The target was a phage head closure protein from Hyphomicrobiaceae, or possibly one domain of it.

Target sequence: MSSVKRPPPIGAMRDRFVLEAPTRTADGSGGVYETWIAIAEVWGALIASSGSERFVNGRIEGRITHEVWIRTRADVAPSTRLRLGTRLLHIRAVLIGDQVRHRMRLLCEERDL

The starting binder was a 68-residue miniprotein of three helices: SEAMLKRVEEIVREYIEDVINHPEVTDPEEAADRIASDDLEEDRLAAKLIFENMDEIKRRVAAKAAAQ

Predicted starting complex, target first:
Amino acid sequence: MSSVKRPPPIGAMRDRFVLEAPTRTADGSGGVYETWIAIAEVWGALIASSGSERFVNGRIEGRITHEVWIRTRADVAPSTRLRLGTRLLHIRAVLIGDQVRHRMRLLCEERDL
Amino acid sequence: SEAMLKRVEEIVREYIEDVINHPEVTDPEEAADRIASDDLEEDRLAAKLIFENMDEIKRRVAAKAAAQ
């Protein structure tokens, strides 16, 4: 469905993201709240997406606002998010192309805190 | 290990392709620093190898630009 895009060269990866992972913290009353901890910093290219126009039946992909390209690494998953300053980019999908294994394309939804 | 060396070789090869083919956006030293700062072992090893050969890499980039 979505077209395969060529990854940007390393020189175009000019944004410095903080990769964050969620943790669960007890609130003292039997509940929990979610917090996020930094686990890495990575260079990436942030590309605005028209993903709201890419609905797939039975799947929530229409909330994709951005694509982020990073160099391939194992610690990135849909359970993690990217932070760029005050911008929060929740990772909804991680795509690794058959032809370009050194790059990952992250389909992200930007959310407010 | 052999798998680690293969990953390092791939990183260096792709770096070379980027600096030669995309000189308008990929500066050799900046790109190498970015690889090193992504903080994985293969990245640090690849960046070390790249910096050890930086003069040759820059010469190849300049030669390609002159041929354009």
């Amino acid at each position: 469905m979505s077209s395969v895009k060529r990854p940007p060269p390393i020189g175009a990866m000019r944004d410095r993201f903080v990769l964050e992972a969620p943790t669960r913290t007890a609130d003292g009353s039997g509940g929990v709240y979610e917090t996020w901890i930094a686990i890495a910093e990575v260079w990436g290219a942030l590309i605005a997406s028209s993903g709201s126009e890419r609905f797939v039946n039975g799947r929530i992909e229409g909330r994709i606002t951005h694509e982020v390209w990073i160099r391939t690494r194992a610690d990135v998953a849909p359970s993690t998010r990217l932070r760029l300053g005050t911008r929060l980019l929740h990772i909804r999908a991680v795509l690794i192309g058959d032809q370009v294994r050194h790059r990952m394309r992250l389909l992200c939804e930007e959310r407010d805190l | 290990s052999e798998a680690m060396l293969k990953r390092v070789e791939e990183i260096v090869r792709e770096y070379i392709e980027d600096v030669i083919n995309h000189p308008e956006v990929t500066d050799p030293e900046e790109a190498a620093d970015r690889i090193a700062s992504d903080d994985l072992e293969e990245d640090r090893l690849a960046a070390k190898l790249i910096f050890e050969n930086m003069d040759e890499i820059k010469r190849r980039v300049a030669a390609k630009a002159a041929a354009q």

The site was rich in arginine. It took in the target's stretch from P9 to R14, strand residues R16, W43 and R71, the loop residue R73, and the segment from V100 to R103. Every structure and outcome here came from prediction, not from experiment.

With V25L+R34F+L40W, predicted binding was far worse than that of the starting design. The binder's loop residues V25 and L40 had rested on target P9 and R73, while R34, on helix 2, had hydrogen-bonded to the backbone of target I10, G11 and M13. Phenylalanine cannot make those bonds, but the variant could not be docked reliably, and no one replacement could be blamed.

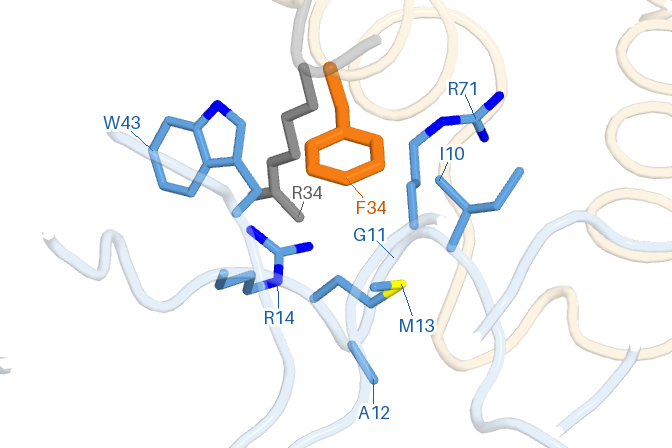
R34F beside target I10 to R14, W43 and R71, with the old side chain gray, the new one orange and target residues blue. The close-ups each come from a single predicted structure, whose polar contacts are dashed; the text follows the consensus of the predictions, so the two can differ.

After A31Q+R34A+L40Y, modelled binding was sharply reduced, and the binder's position became uncertain. Binder A31, on helix 2, had sat against target I10, where glutamine might have been too long. This variant also gave up the hydrogen bonds of binder R34 and put a ring at position 40, so either shared feature could have mattered.

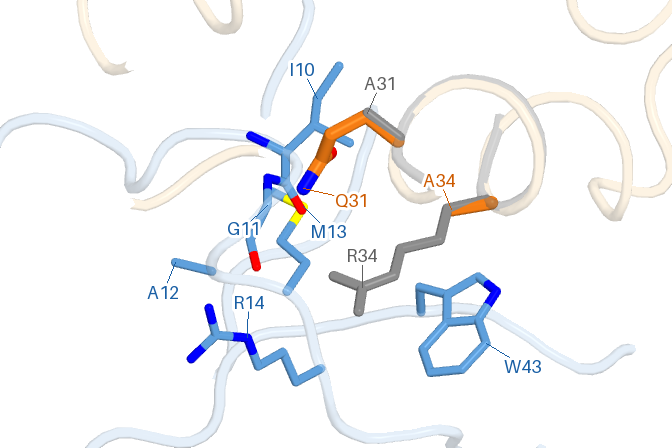
R34A and A31Q, laid onto the earlier design's pose, near target I10 to R14 and W43.

According to the model, V25H probably impaired recognition of the target. The binder's valine had packed against target P9, and with histidine no dependable placement emerged. A small nonpolar side chain presumably suited the proline ring better than a larger, polar one.

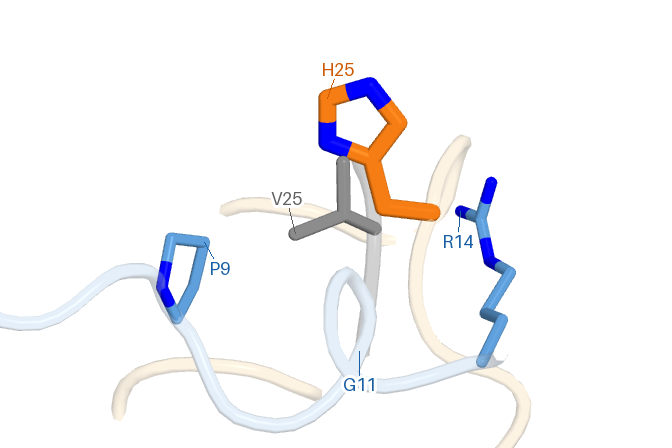
V25H with target P9, G11 and R14.

The predicted effect of I11T on binding was favorable. The isoleucine, on the binder's first helix, had only grazed target R71, whereas threonine packed against it and made a hydrogen bond. A hydroxyl can accept a bond from arginine while keeping the branched shape, which plausibly explained the gain. Binder R7 also reached target H102 and the backbone of T72, although binder Y15 and A31 loosened from target I10 and binder D38 lost its salt bridge to target R16. This became the best design so far.

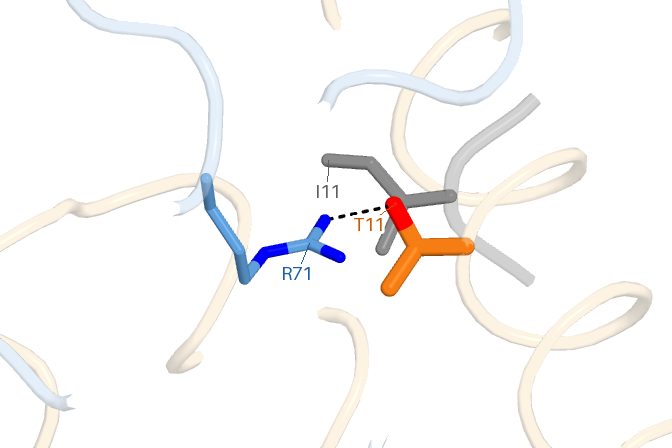
I11T beside target R71.

With R7Q+S37R+D39Q, binding was predicted to be worse than that of the best design so far. Glutamine at binder position 7 only brushed target T72 and H102. Arginine at 37, on helix 2, lost the serine's hydrogen bond to target W43, while the loop glutamine at 39 kept its backbone bonds and added packing on target A40 and E41. The variant also made the binder more positive opposite a basic surface, a possible further cost.

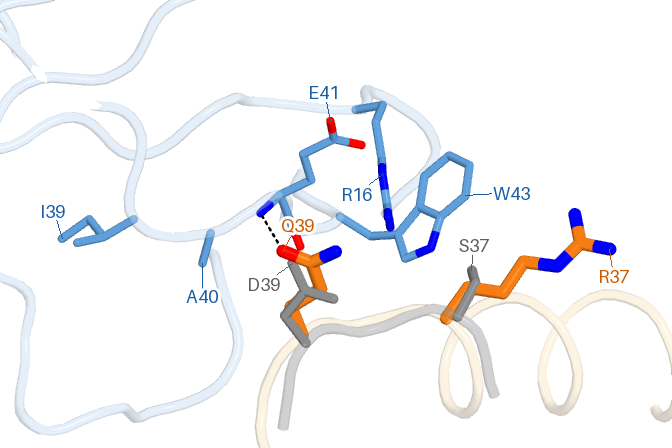
D39Q and S37R among target R16, I39, A40, E41 and W43.

Computed binding after T26D appeared reduced. The binder's loop threonine had hydrogen-bonded to the backbone of target G11. Aspartate still packed there but traded that bond for a salt bridge to target R14, and binder R7 lost its bond to target T72. In this setting the new charge pair apparently did not cover the losses.

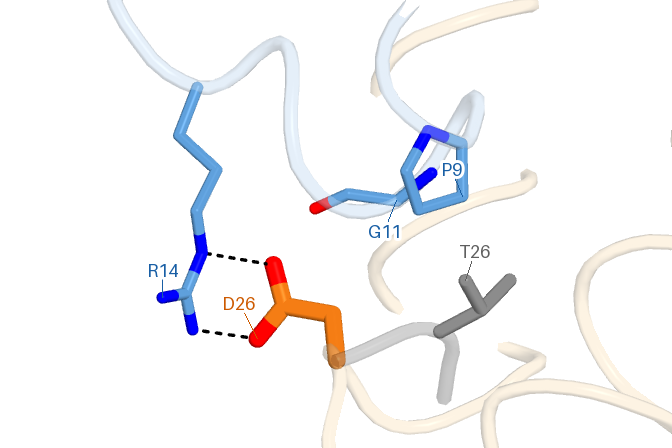
T26D with target P9, G11 and R14.

In the model, R7Y+H22Y+T26N probably impaired recognition severely. Binder R7 had lain against target H102, the loop residue H22 against target P9, and T26 against target G11. Tyrosine might have been too bulky at either of the first two, but without a trustworthy complex the effects could not be separated.

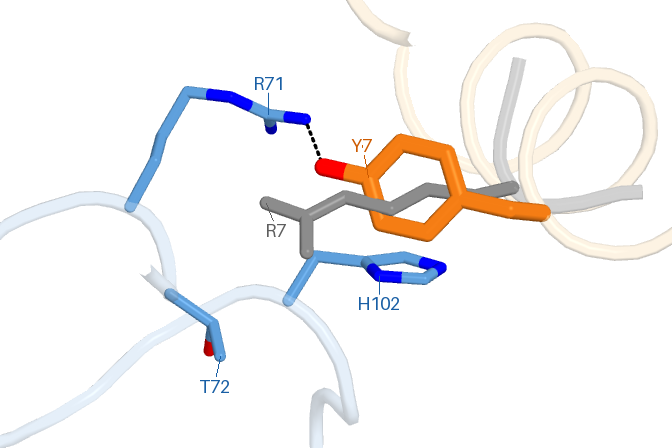
R7Y near target R71, T72 and H102.

Y15P had a strongly unfavorable effect on predicted binding, and left the docking unresolved. The binder's tyrosine had made only glancing contact with target I10, so little direct interaction was at stake. More likely, proline, which lacks a backbone amide hydrogen, disturbed helix 1 and the interface residues it carried.

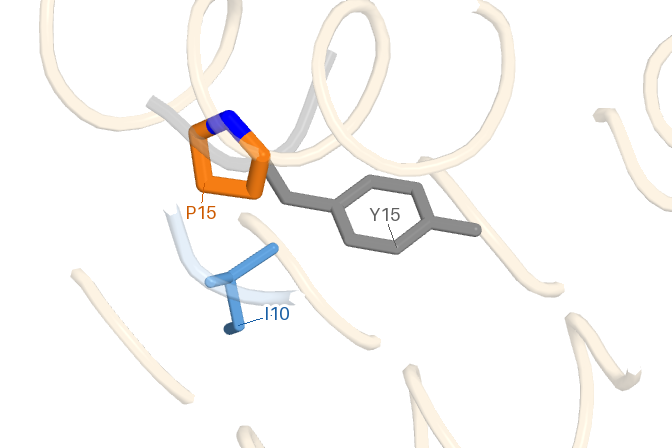
Y15P beside target I10.

With E17L, expected binding was on par with that of the best design so far. The glutamate on binder helix 1 had hardly reached target R101, and leucine found no lasting partner. The position seemed peripheral at this stage, and the replacement was not kept.

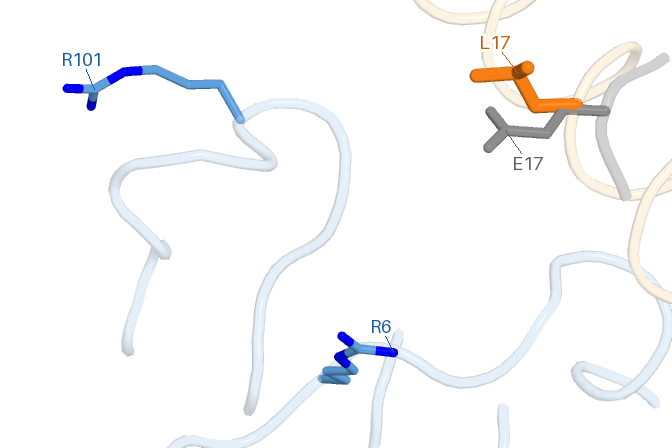
E17L with target R6 and R101.

After D18V, predicted binding fell steeply. The aspartate on binder helix 1 had packed on target P9, hydrogen-bonded to the backbone of target I10 and formed a salt bridge with target R103. Valine could supply neither polar interaction, and the binder no longer settled into a clear position. That suggested the carboxylate was an anchor.

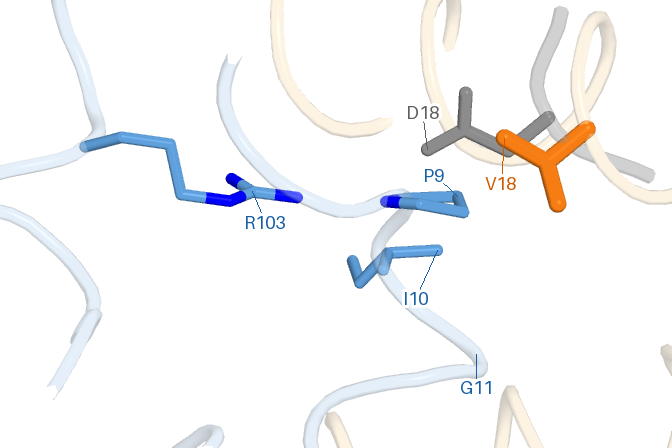
D18V among target P9, I10, G11 and R103.

By the model's account, D39F probably damaged recognition badly. The binder's loop aspartate had hydrogen-bonded to the backbone of target E41, and its own backbone had bonded to target R73. With phenylalanine there was no convincing complex. Losing the acid or crowding the loop with a ring could each have been responsible.

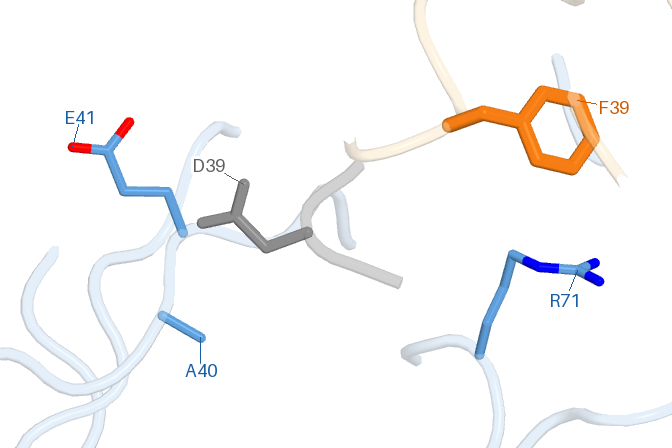
D39F, laid onto the earlier design's pose, near target A40, E41 and R71.

The computed effect of T26D+A31S+I35L was favorable for binding. Binder D26 packed on target G11, this time without the salt bridge to target R14. On helix 2, S31 skimmed target G11, and L35 packed on target I10 as isoleucine had. Nearby, binder D18 gained packing on target I10 and binder V25 on target G11 and A12, although the bonds from binder R7 and D39 to the target backbone at T72 and E41 disappeared.

Since T26D alone had scored worse, the benefit presumably came from the other replacements or from the combination, perhaps through a closer fit around target I10 to A12. All three were carried forward in the new best design so far.

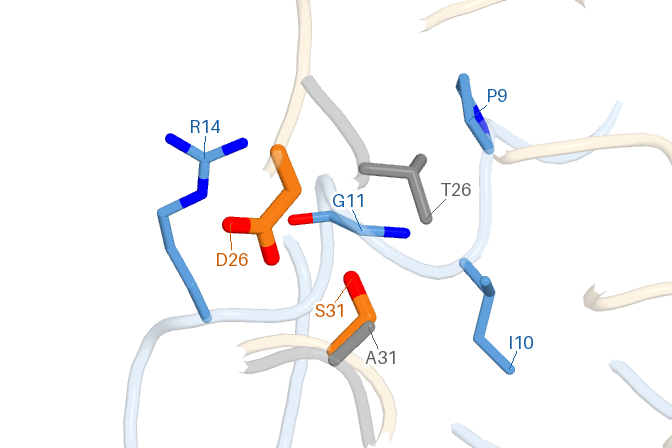
T26D and A31S with target P9, I10, G11 and R14.

With R7L+D38S+L40Q, modelled binding was far worse than that of the best design so far. Binder R7 had packed on target H102, and in the loop after helix 2, D38 had formed a salt bridge with target R73 while L40 leaned on that same arginine. Both holds on R73 were altered at once, but the variant's placement was too uncertain to show what had gone amiss.

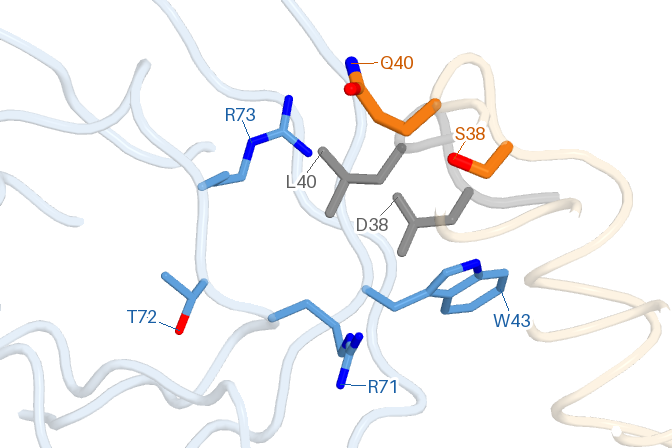
L40Q and D38S, laid onto the earlier design's pose, near target W43, R71, T72 and R73.

Predicted binding after R7L alone appeared unchanged. Leucine packed on target H102 as arginine had, and binder L40 picked up contact with target R71. The positive charge at position 7 therefore seemed dispensable, and R7L by itself could not account for the preceding result. It was not adopted.

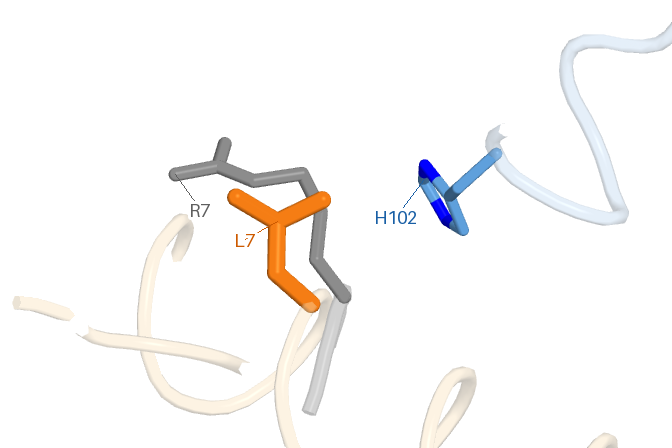
R7L beside target H102.

The model indicated that R7F probably impaired recognition greatly. Where binder R7 had lain against target H102, phenylalanine gave no well-defined binding mode. As leucine had been tolerated, the broad, rigid ring was a likelier problem than the lost charge, which also fitted the earlier variant containing R7Y.

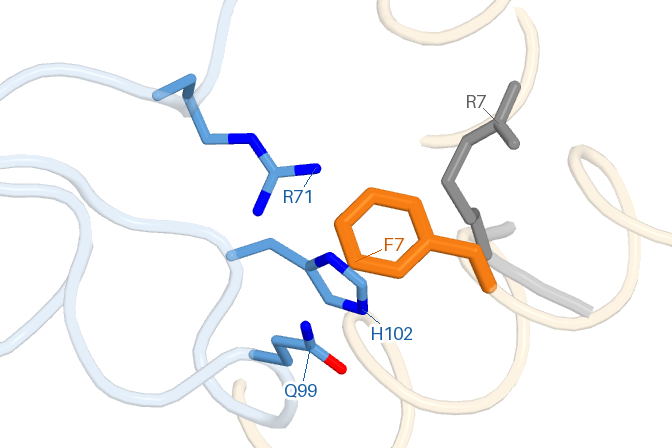
R7F, laid onto the earlier design's pose, near target R71, Q99 and H102.

R13E+L40Q+A65K was neutral for predicted binding. Binder positions 13, on helix 1, and 65, on helix 3, had no persistent target contact before or after. Q40 exchanged packing on target R73 for a hydrogen bond to the backbone of target T72. Binder E10 gained packing on target V100, but binder D18 lost its salt bridges to target R101 and R103. The changes may have offset one another, and none was kept.

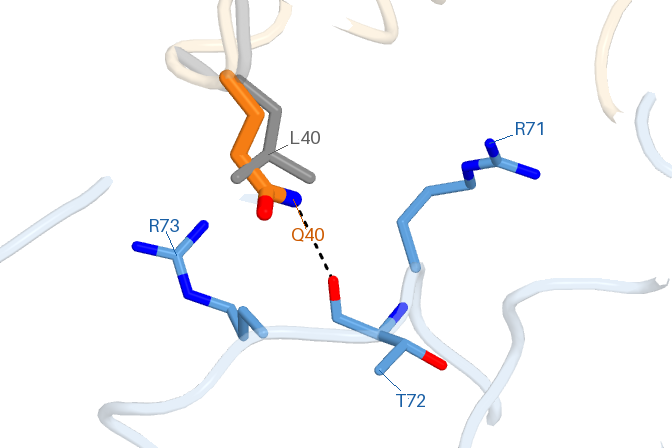
L40Q from R13E+L40Q+A65K, with target R71, T72 and R73.

With R7L+L40Q+A65K, computed binding was level with that of the best design so far. Binder L7 lightly touched target H102, Q40 did the same at target T72 and R73, and K65 stayed clear, while binder Y15 regained packing on target I10. R7L and L40Q could thus coexist, casting suspicion on D38S in the earlier combination. The best design so far stood.

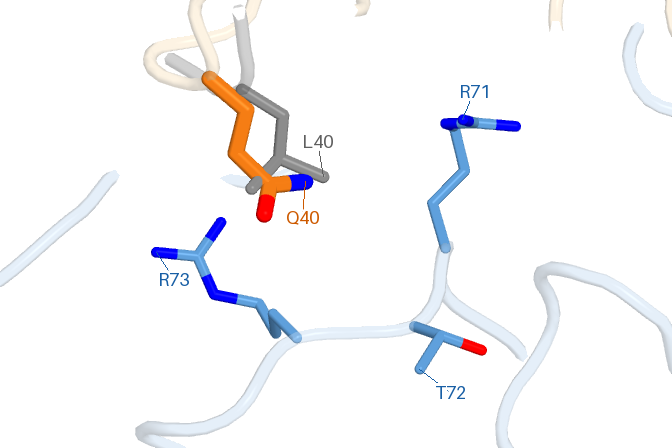
L40Q from R7L+L40Q+A65K, with target R71, T72 and R73.

After R13E+D38S+L40Q, predicted binding appeared improved. Binder E13 made no stable contact, S38 gave up the salt bridge to target R73, and Q40 only grazed that arginine. Binder L35 shifted its packing from target I10 to R71, and binder D18 lost its packing on target I10.

These contacts did not explain the gain. R13E made the binder more negative, which might have helped against a basic site, but it had brought no benefit alongside L40Q+A65K. D38S+L40Q had fared very poorly with R7L, so the result seemed to depend on the combination. All three replacements were kept.

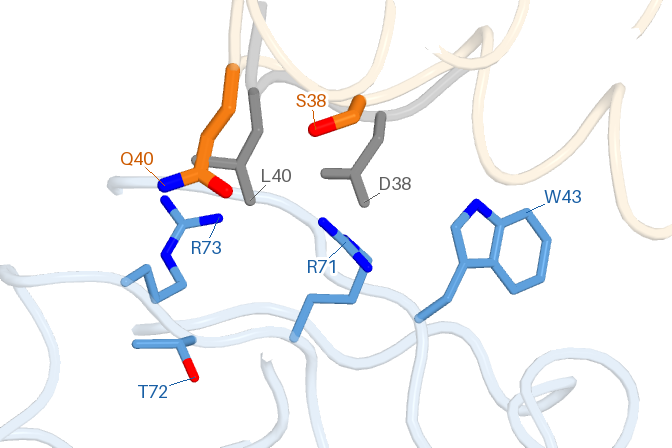
L40Q and D38S with target W43, R71, T72 and R73.

That variant was the best overall. It carried I11T+R13E+T26D+A31S+I35L+D38S+L40Q, ranked far above the start in predicted binding, and had a confidently modelled interface.

Final sequence: SEAMLKRVEETVEEYIEDVINHPEVDDPEESADRLASSDQEEDRLAAKLIFENMDEIKRRVAAKAAAQ

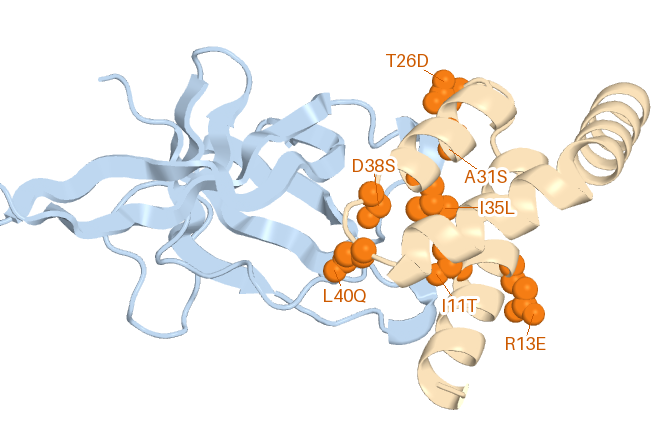
The final complex, with the target pale blue, the binder pale orange and the side chains that differ from the start as orange spheres.

Taken together, the predictions favored a binder that met the target's arginines with acids and well-placed hydroxyls. The clearest cases were binder D18, bonded to the backbone of target I10 and paired with target R101 and R103, and binder T11, hydrogen-bonded to target R71. In the final complex, binder D39 paired with target R73, binder D43 with target R71, and binder E17 with target R101, although E17 had earlier been replaceable. An added salt bridge was no guarantee, as T26D alone showed.

Around those polar contacts, the predictions favored modest side chains. Binder V25 and H22 covered target P9, binder D26 lay on target G11, binder L35 on target R71, and arginine or leucine served at binder position 7 against target H102. Binder R34 and S37 held target W43, and every variant that replaced either did worse, though always with other changes present. The things to avoid were aromatic rings at binder positions 7 and 39, histidine at 25, proline within helix 1, and a hydrophobic substitute for D18. Replacements at 26 and 38 were best judged together with whatever accompanied them.